Side chain substitutions in a minibinder against a DUF2384 protein

The starting design is a 77-residue minibinder with three helices, modelled against a DUF2384 domain-containing protein from Flavobacteriaceae. Its first helix lies beside the target's N-terminal segment, its second runs across a largely hydrophobic face of the target's helices, and its third reaches residues in the target's C-terminal half. All structures and binding outcomes described here are computational predictions, not measurements.

Target sequence: MSLNPDDLHPLLSYFEECHEGDLLSFAQWLDKAVYMFHYLPMDAFSELERQNTCHVLMELKEAVLKIHGGQW

Starting design: SEEEGNRFVDEMISMLENLLEEVETGEIGKEYFNDVIIVLGVLAVEVLKSGASDKTISRAFRKLAEVLKEIKYKRSQ

The two are predicted to dock like this:
Amino acid sequence: MSLNPDDLHPLLSYFEECHEGDLLSFAQWLDKAVYMFHYLPMDAFSELERQNTCHVLMELKEAVLKIHGGQW
Amino acid sequence: SEEEGNRFVDEMISMLENLLEEVETGEIGKEYFNDVIIVLGVLAVEVLKSGASDKTISRAFRKLAEVLKEIKYKRSQ
Repeated sequence: MSLNPDDLHPLLSYFEECHEGDLLSFAQWLDKAVYMFHYLPMDAFSELERQNTCHVLMELKEAVLKIHGGQW
Repeated sequence: SEEEGNRFVDEMISMLENLLEEVETGEIGKEYFNDVIIVLGVLAVEVLKSGASDKTISRAFRKLAEVLKEIKYKRSQ
């Protein structure tokens, strides 16, 4: 199934509904997800998988903050 | 259930594979890259909430990273 820019609209609409289009609030939410990996009892995630997941979340948070600040 | 979560995340991985191809080929141009990044963030959160196995979640996050890397590459060109 191929996607085009119009296929992004439902997910962007979901973002608007859940986060009121507030990129700063969304970045804070992503940061909380990283925080949770530090304090939750570890379940079945391997250490490498946990590190990779946290890294991606942090990269996404940084990208969202750059969009918010008009730097992307 | 884990099985339902895995199936949901497998669908998201397929979407991410298509996004990667469209960014690589230029079907999704730079003017949409901010929207793609927001979608990646949404998908990351939904994958984490899915109940999928850690192995399936890890596969999804690897693909998310590939899309983000390609966007950064294209933006630097």

Each variant is made from the best design so far and compared with it. The first changes binder Asn34 to Tyr and Leu48 to Val, and predicted binding is weaker. Both positions are on the second helix, where Asn34 rests against target Ile67 and Leu48 against target Phe37 and Leu57. The variant cannot be placed reliably on the target, so its contacts are unknown. Valine may be too short or tyrosine too bulky, but the effects cannot be separated.

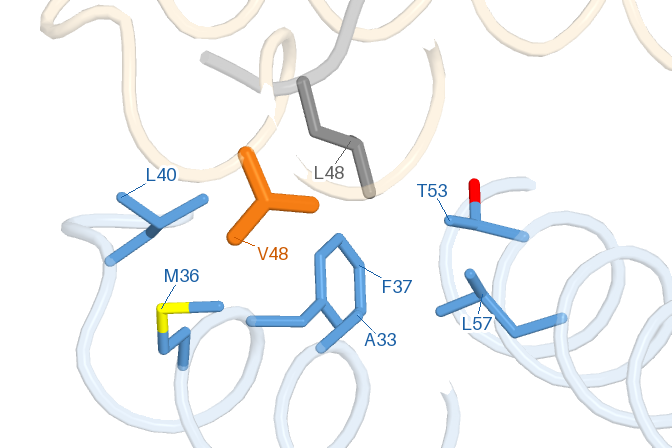
Binder Leu48 to Val, with the old side chain in gray, the new one in orange, and target residues including Ala33, Phe37 and Leu57 in blue. Each close-up shows one of several predicted models, with close polar atoms joined by dashes; the description keeps to bonds found in a majority of the models.

Changing Phe61 to Gln in the binder's third helix is predicted to be deleterious. The phenyl ring lies against target Thr53, Val56 and Leu57, and with glutamine there is no dependable model of the complex. A flexible polar amide is probably a poor cover for this mostly nonpolar patch.

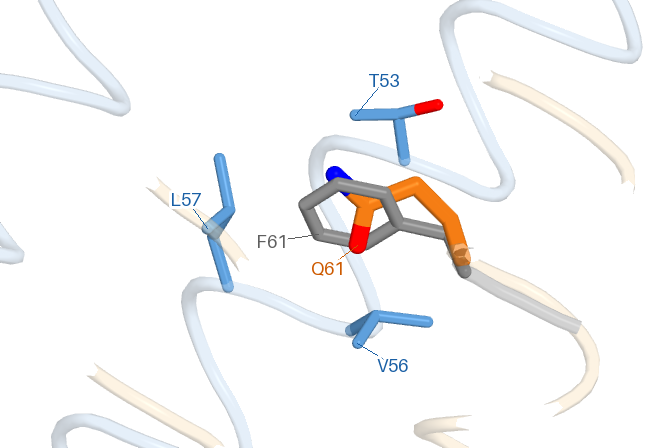
Binder Phe61 to Gln, with target Thr53, Val56 and Leu57.

The substitution of Glu46 to Val in the binder's second helix is computed to be unfavorable. Glutamate both leans on target Tyr14 and forms a hydrogen bond with it. The variant's placement is uncertain, but a valine side chain is shorter and cannot make that bond, which may account for the loss.

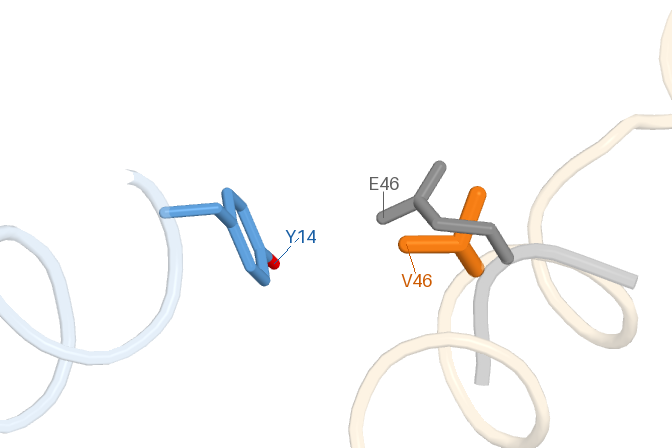
Binder Glu46 to Val, beside target Tyr14.

Changing binder Glu27 to Val is predicted to be neutral. From the loop after the first helix, glutamate only grazes target Pro5, and valine finds no consistent partner. This side chain seems to contribute little here, and the starting design is retained.

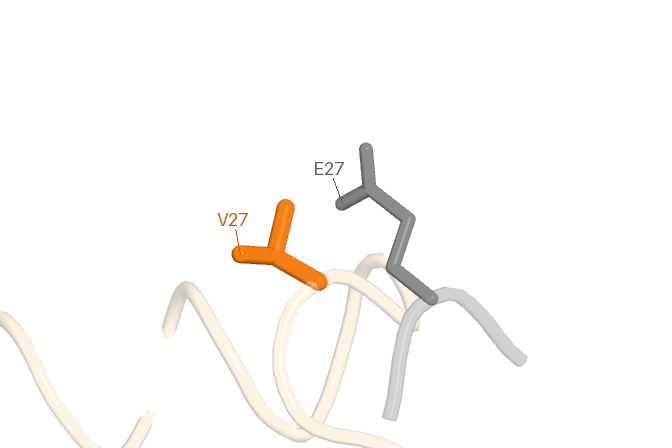
Binder Glu27 to Val, with no target residue near enough to be drawn.

With binder Ile38 changed to Trp, predicted affinity is much lower. This isoleucine on the second helix nestles among target Leu12, Phe15 and Leu23, and the variant has no convincing bound arrangement. Tryptophan is also hydrophobic, so the likely difficulty is fitting its large, rigid rings into the same space.

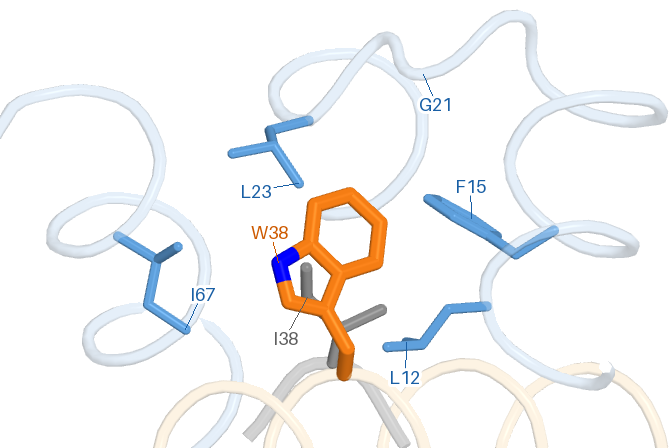
Binder Ile38 to Trp, among target Leu12, Phe15, Leu23 and Ile67.

The next variant changes binder Gly41 to Met and is computed to be strongly unfavorable. Glycine, in the middle of the second helix, makes only glancing contact with target Phe26, Leu30 and Leu60. The methionine variant cannot be positioned with confidence. Sparse contact at a glycine need not mean a roomy cavity: the helix may approach too closely to admit a long side chain.

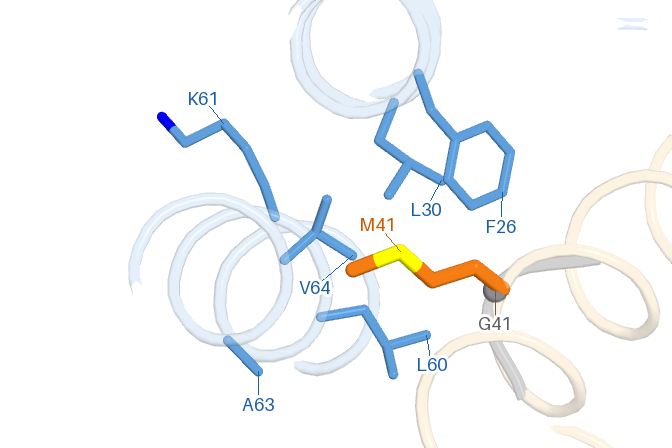
Binder Gly41 to Met, with the variant overlaid on the earlier design's pose, near target Phe26, Leu30, Leu60 and Val64.

Predicted binding is essentially unchanged when binder Met15 goes to Leu. Methionine reaches from the first helix to target Leu3 and Leu11, while leucine brushes the same residues more lightly. Keeping the hydrophobic character is apparently enough, but the substitution is not carried forward.

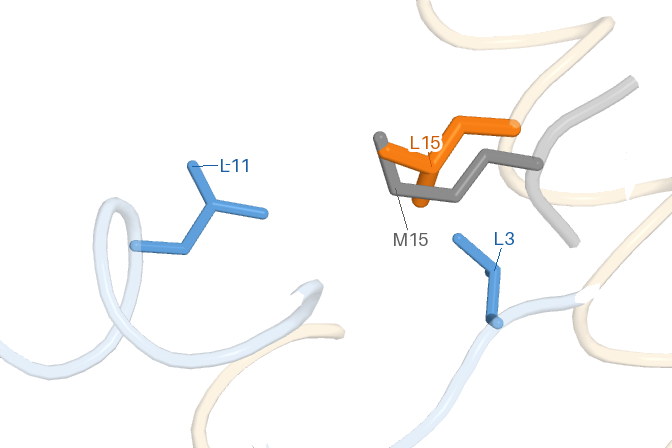
Binder Met15 to Leu, with target Leu3 and Leu11.

Changing binder Asp35 to Met together with Arg75 to Glu is predicted to be deleterious. Asp35 on the second helix touches target Leu12, and Arg75 near the end of the third lies against target Trp72. The new contacts cannot be read reliably. Arginine generally suits an aromatic face better than glutamate does, but either substitution could be responsible.

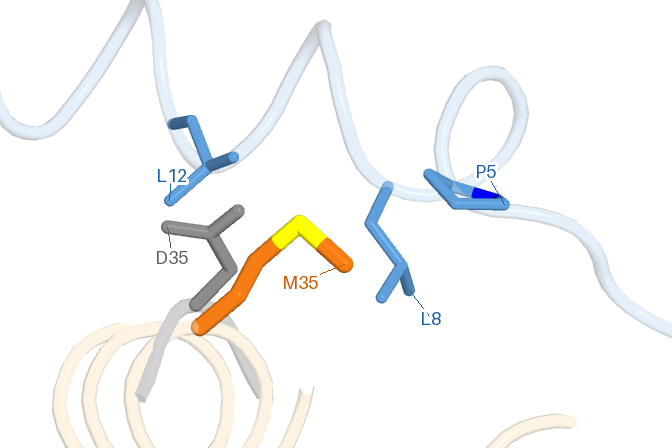
Binder Asp35 to Met, near target Pro5, Leu8 and Leu12.

For Leu68 to Arg in the binder's third helix, predicted affinity stays about the same. Leucine sits against target Glu59 and Leu60, whereas arginine only skims those residues, Ala63 and Trp72. Elsewhere, binder Glu22 gains a hydrogen bond to the backbone of target Asn4. That bond, or a positive charge near target Glu59, may offset the looser packing. Leucine is kept.

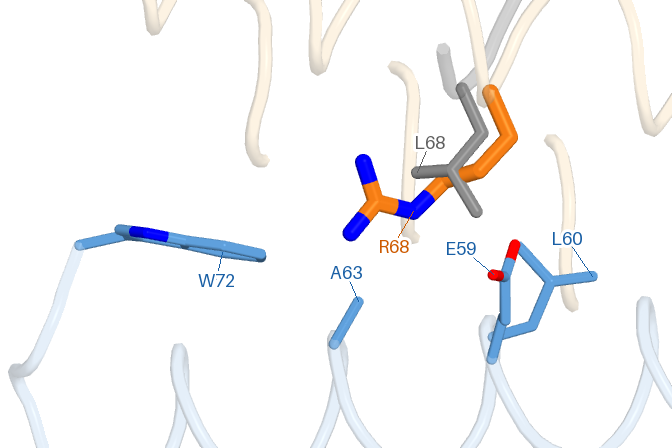
Binder Leu68 to Arg, with target Glu59, Leu60, Ala63 and Trp72.

Changing Asp54 to Ala, early in the binder's third helix, is predicted to be beneficial. Both side chains meet Ala44 and Phe45 in a target loop, and the variant adds contacts from binder Glu22 to target Ser2 and from binder Leu48 to target Ala33. Alanine plausibly avoids the cost of holding a charge against nonpolar groups, and it also favors a helix. This becomes the best design so far.

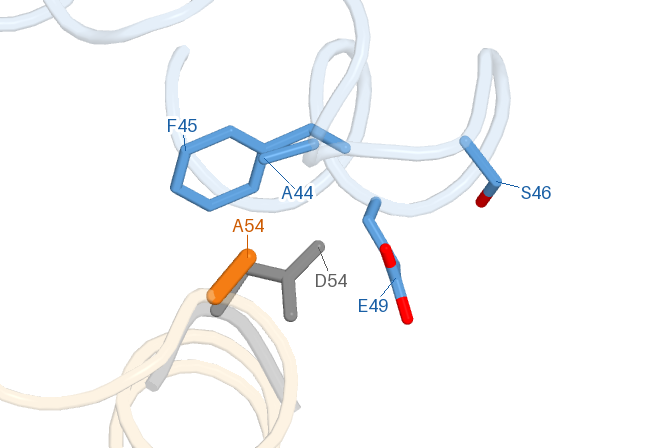
Binder Asp54 to Ala, near target Ala44, Phe45, Ser46 and Glu49.

On the design carrying Ala54, binder Ile38 to Trp is computed to be highly unfavorable. The isoleucine's fit against target Leu12, Phe15 and Leu23 again gives way to an uncertain complex. The distant alanine apparently does nothing to make room for a larger residue here.

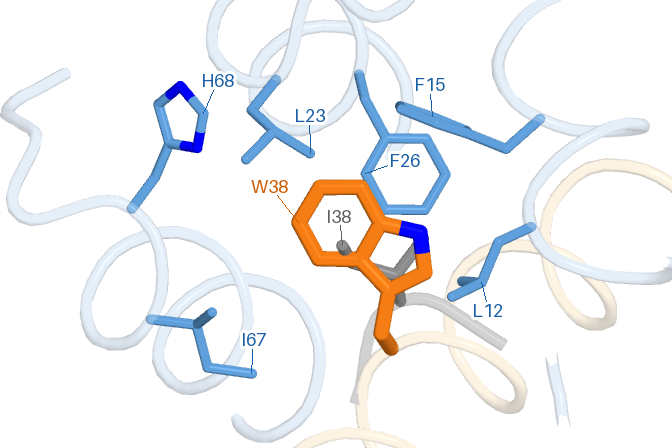
Binder Ile38 to Trp, surrounded by target Leu12, Phe15, Leu23 and Phe26.

Combining binder Leu48 to Ile with Ala54 to Leu makes predicted binding much weaker. Beforehand, Leu48 contacts target Ala33, Phe37 and Leu57, and Ala54 contacts target Ala44 and Phe45. Afterward, no trustworthy arrangement emerges. Isoleucine branches closer to the backbone than leucine, and leucine is much larger than alanine, so either change could spoil the fit despite preserving hydrophobicity.

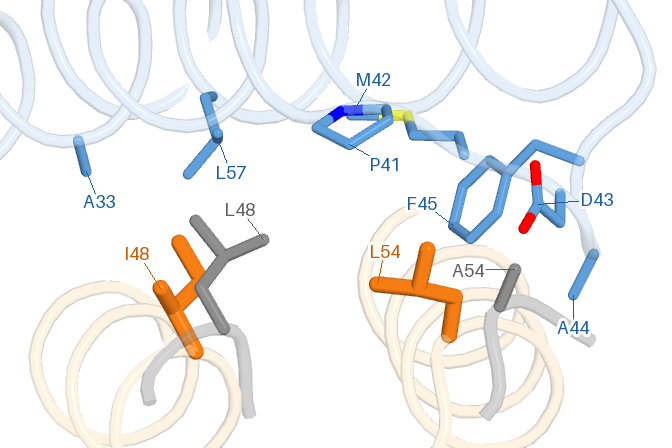
Binder Leu48 to Ile and Ala54 to Leu, with target residues including Ala33, Ala44, Phe45 and Leu57.

When binder Gly41 to Met is made alongside Ala54, predicted affinity is far lower. Glycine still lies just within reach of target Phe26, Leu30 and Leu60, and methionine again leaves the binding mode unresolved. The same result in both backgrounds supports the inference that space is tight.

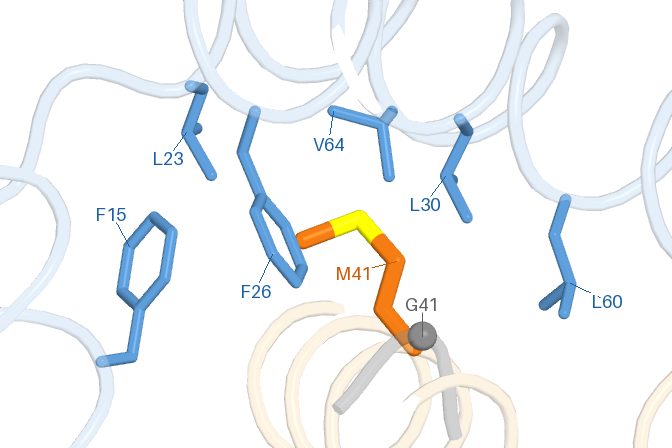
Binder Gly41 to Met, among target Phe15, Leu23, Phe26, Leu30 and Leu60.

The pairing of binder Glu22 to Met and Ala54 to Ile is computed to be unfavorable. Glu22, on the first helix, touches target Ser2 and Leu3 and hydrogen bonds to the backbone of Leu3 and Asn4. Methionine lies against Leu3 and Asn4 without those bonds. Ile54 keeps alanine's partners, but binder Leu48 loses target Ala33 and Phe37, and binder Ile57 loses target Phe45. The larger residue at 54 may prop the surfaces apart, though the lost bonds could also matter.

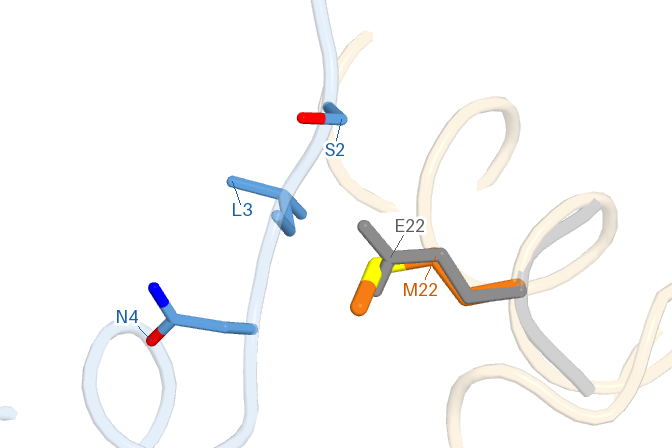
Binder Glu22 to Met, beside target Ser2, Leu3 and Asn4.

Changing binder Glu22 to Ser alone makes predicted binding much stronger. Serine keeps the contact with target Leu3 and the hydrogen bond to its backbone, while giving up the bond to Asn4. Its neighbors gain contacts: binder Glu21 with target Ser2, binder Glu27 with target Asn4, and binder Ile28 with target Leu3. A short polar side chain may let the target's N-terminal segment settle closer while still bonding to it. Ser22 joins Ala54 in the best design so far.

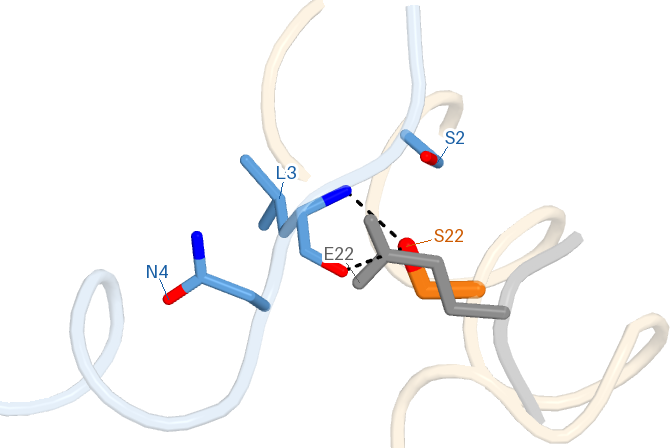
Binder Glu22 to Ser, beside target Ser2, Leu3 and Asn4.

Binder Leu48 to Tyr is predicted to be strongly deleterious. In this background leucine contacts target Ala33 and Leu57, whereas tyrosine meets Trp29, Met36 and Phe37. Binder Val42 trades target Phe26 for Phe15, and binder Ile28 and Glu46 gain packing against target Leu8 and Tyr14, respectively. New contacts do not guarantee a better fit, and the large ring probably cannot occupy the recess that leucine fills.

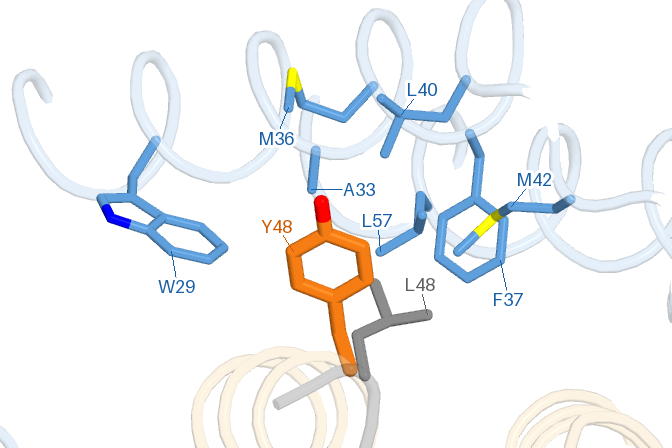
Binder Leu48 to Tyr, with target Trp29, Ala33, Met36, Phe37 and Leu57.

Predicted affinity is lower when Leu40 in the binder's second helix changes to Phe. Either residue rests on target Leu60. Binder Leu64 gains contact with target Val56, while binder Asn18 picks up target Ser2 but loses its hydrogen bond to the backbone of target Met1. The ring may shift the binder a little, although the contacts do not clearly explain the result.

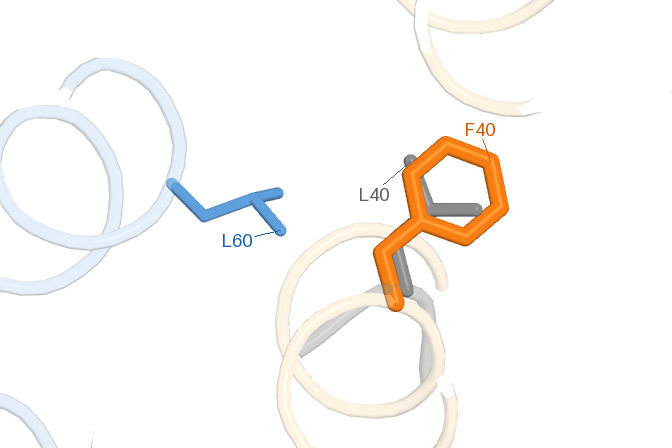
Binder Leu40 to Phe, next to target Leu60.

Changing binder Val45 to Leu together with Ile71 to Val is computed to be favorable. On the second helix, Val45 contacts target Trp29, and leucine extends this to Phe26 and Leu30. On the third, Ile71 scarcely reaches target Trp72, whereas valine sits against it. Binder Ile28, Val42 and Glu46 also gain packing against target Leu8, Phe15 and Tyr14, respectively. Fuller coverage of hydrophobic surface is a plausible cause, but neither substitution is tested alone. Both are kept.

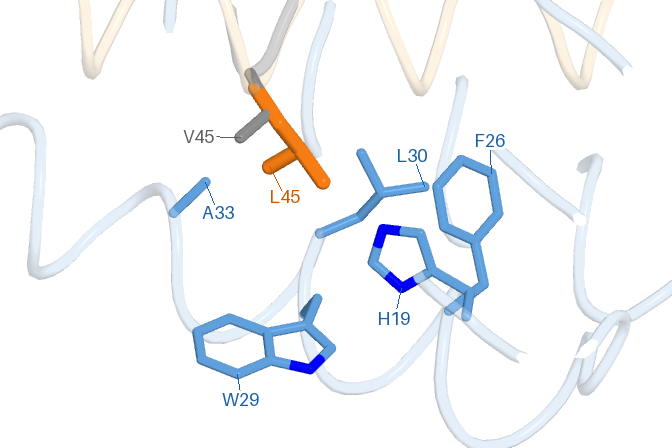
Binder Val45 to Leu, among target His19, Phe26, Trp29, Leu30 and Ala33.

The best design overall carries Glu22 to Ser, Val45 to Leu, Asp54 to Ala and Ile71 to Val. Its predicted binding is much stronger than that of the starting design, and its interface is modelled with confidence.

Final design: SEEEGNRFVDEMISMLENLLESVETGEIGKEYFNDVIIVLGVLALEVLKSGASAKTISRAFRKLAEVLKEVKYKRSQ

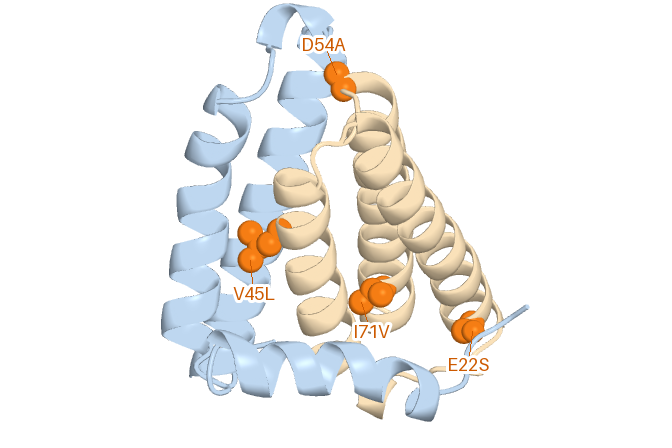
The whole final complex, with the target in pale blue, the binder in pale orange, and side chains that differ from the start as orange spheres.

Against this target, the predictions favor a closely fitted hydrophobic face on the binder's second helix: isoleucine at 38, leucine at 40, glycine at 41 and leucine at 48. Leucine at 45, facing target Phe26, Trp29 and Leu30, is favored in combination with valine at 71, facing target Trp72. On the third helix they favor aromatic Phe61 over glutamine, and a small, uncharged alanine at 54 against the target loop.

Polar side chains are favored where they have a specific partner, with a short serine at 22 bonding to the backbone of target Leu3 and glutamate at 46 bonding to target Tyr14. The final model also has salt bridges from binder Lys55 and Lys72 to target Glu49 and Glu59, respectively, though no variant tests them. Binder positions 15, 27 and 68 tolerate the substitutions tried. What the predictions disfavor most is added bulk where the fit already appears close, above all tryptophan at 38, methionine at 41 and tyrosine at 48.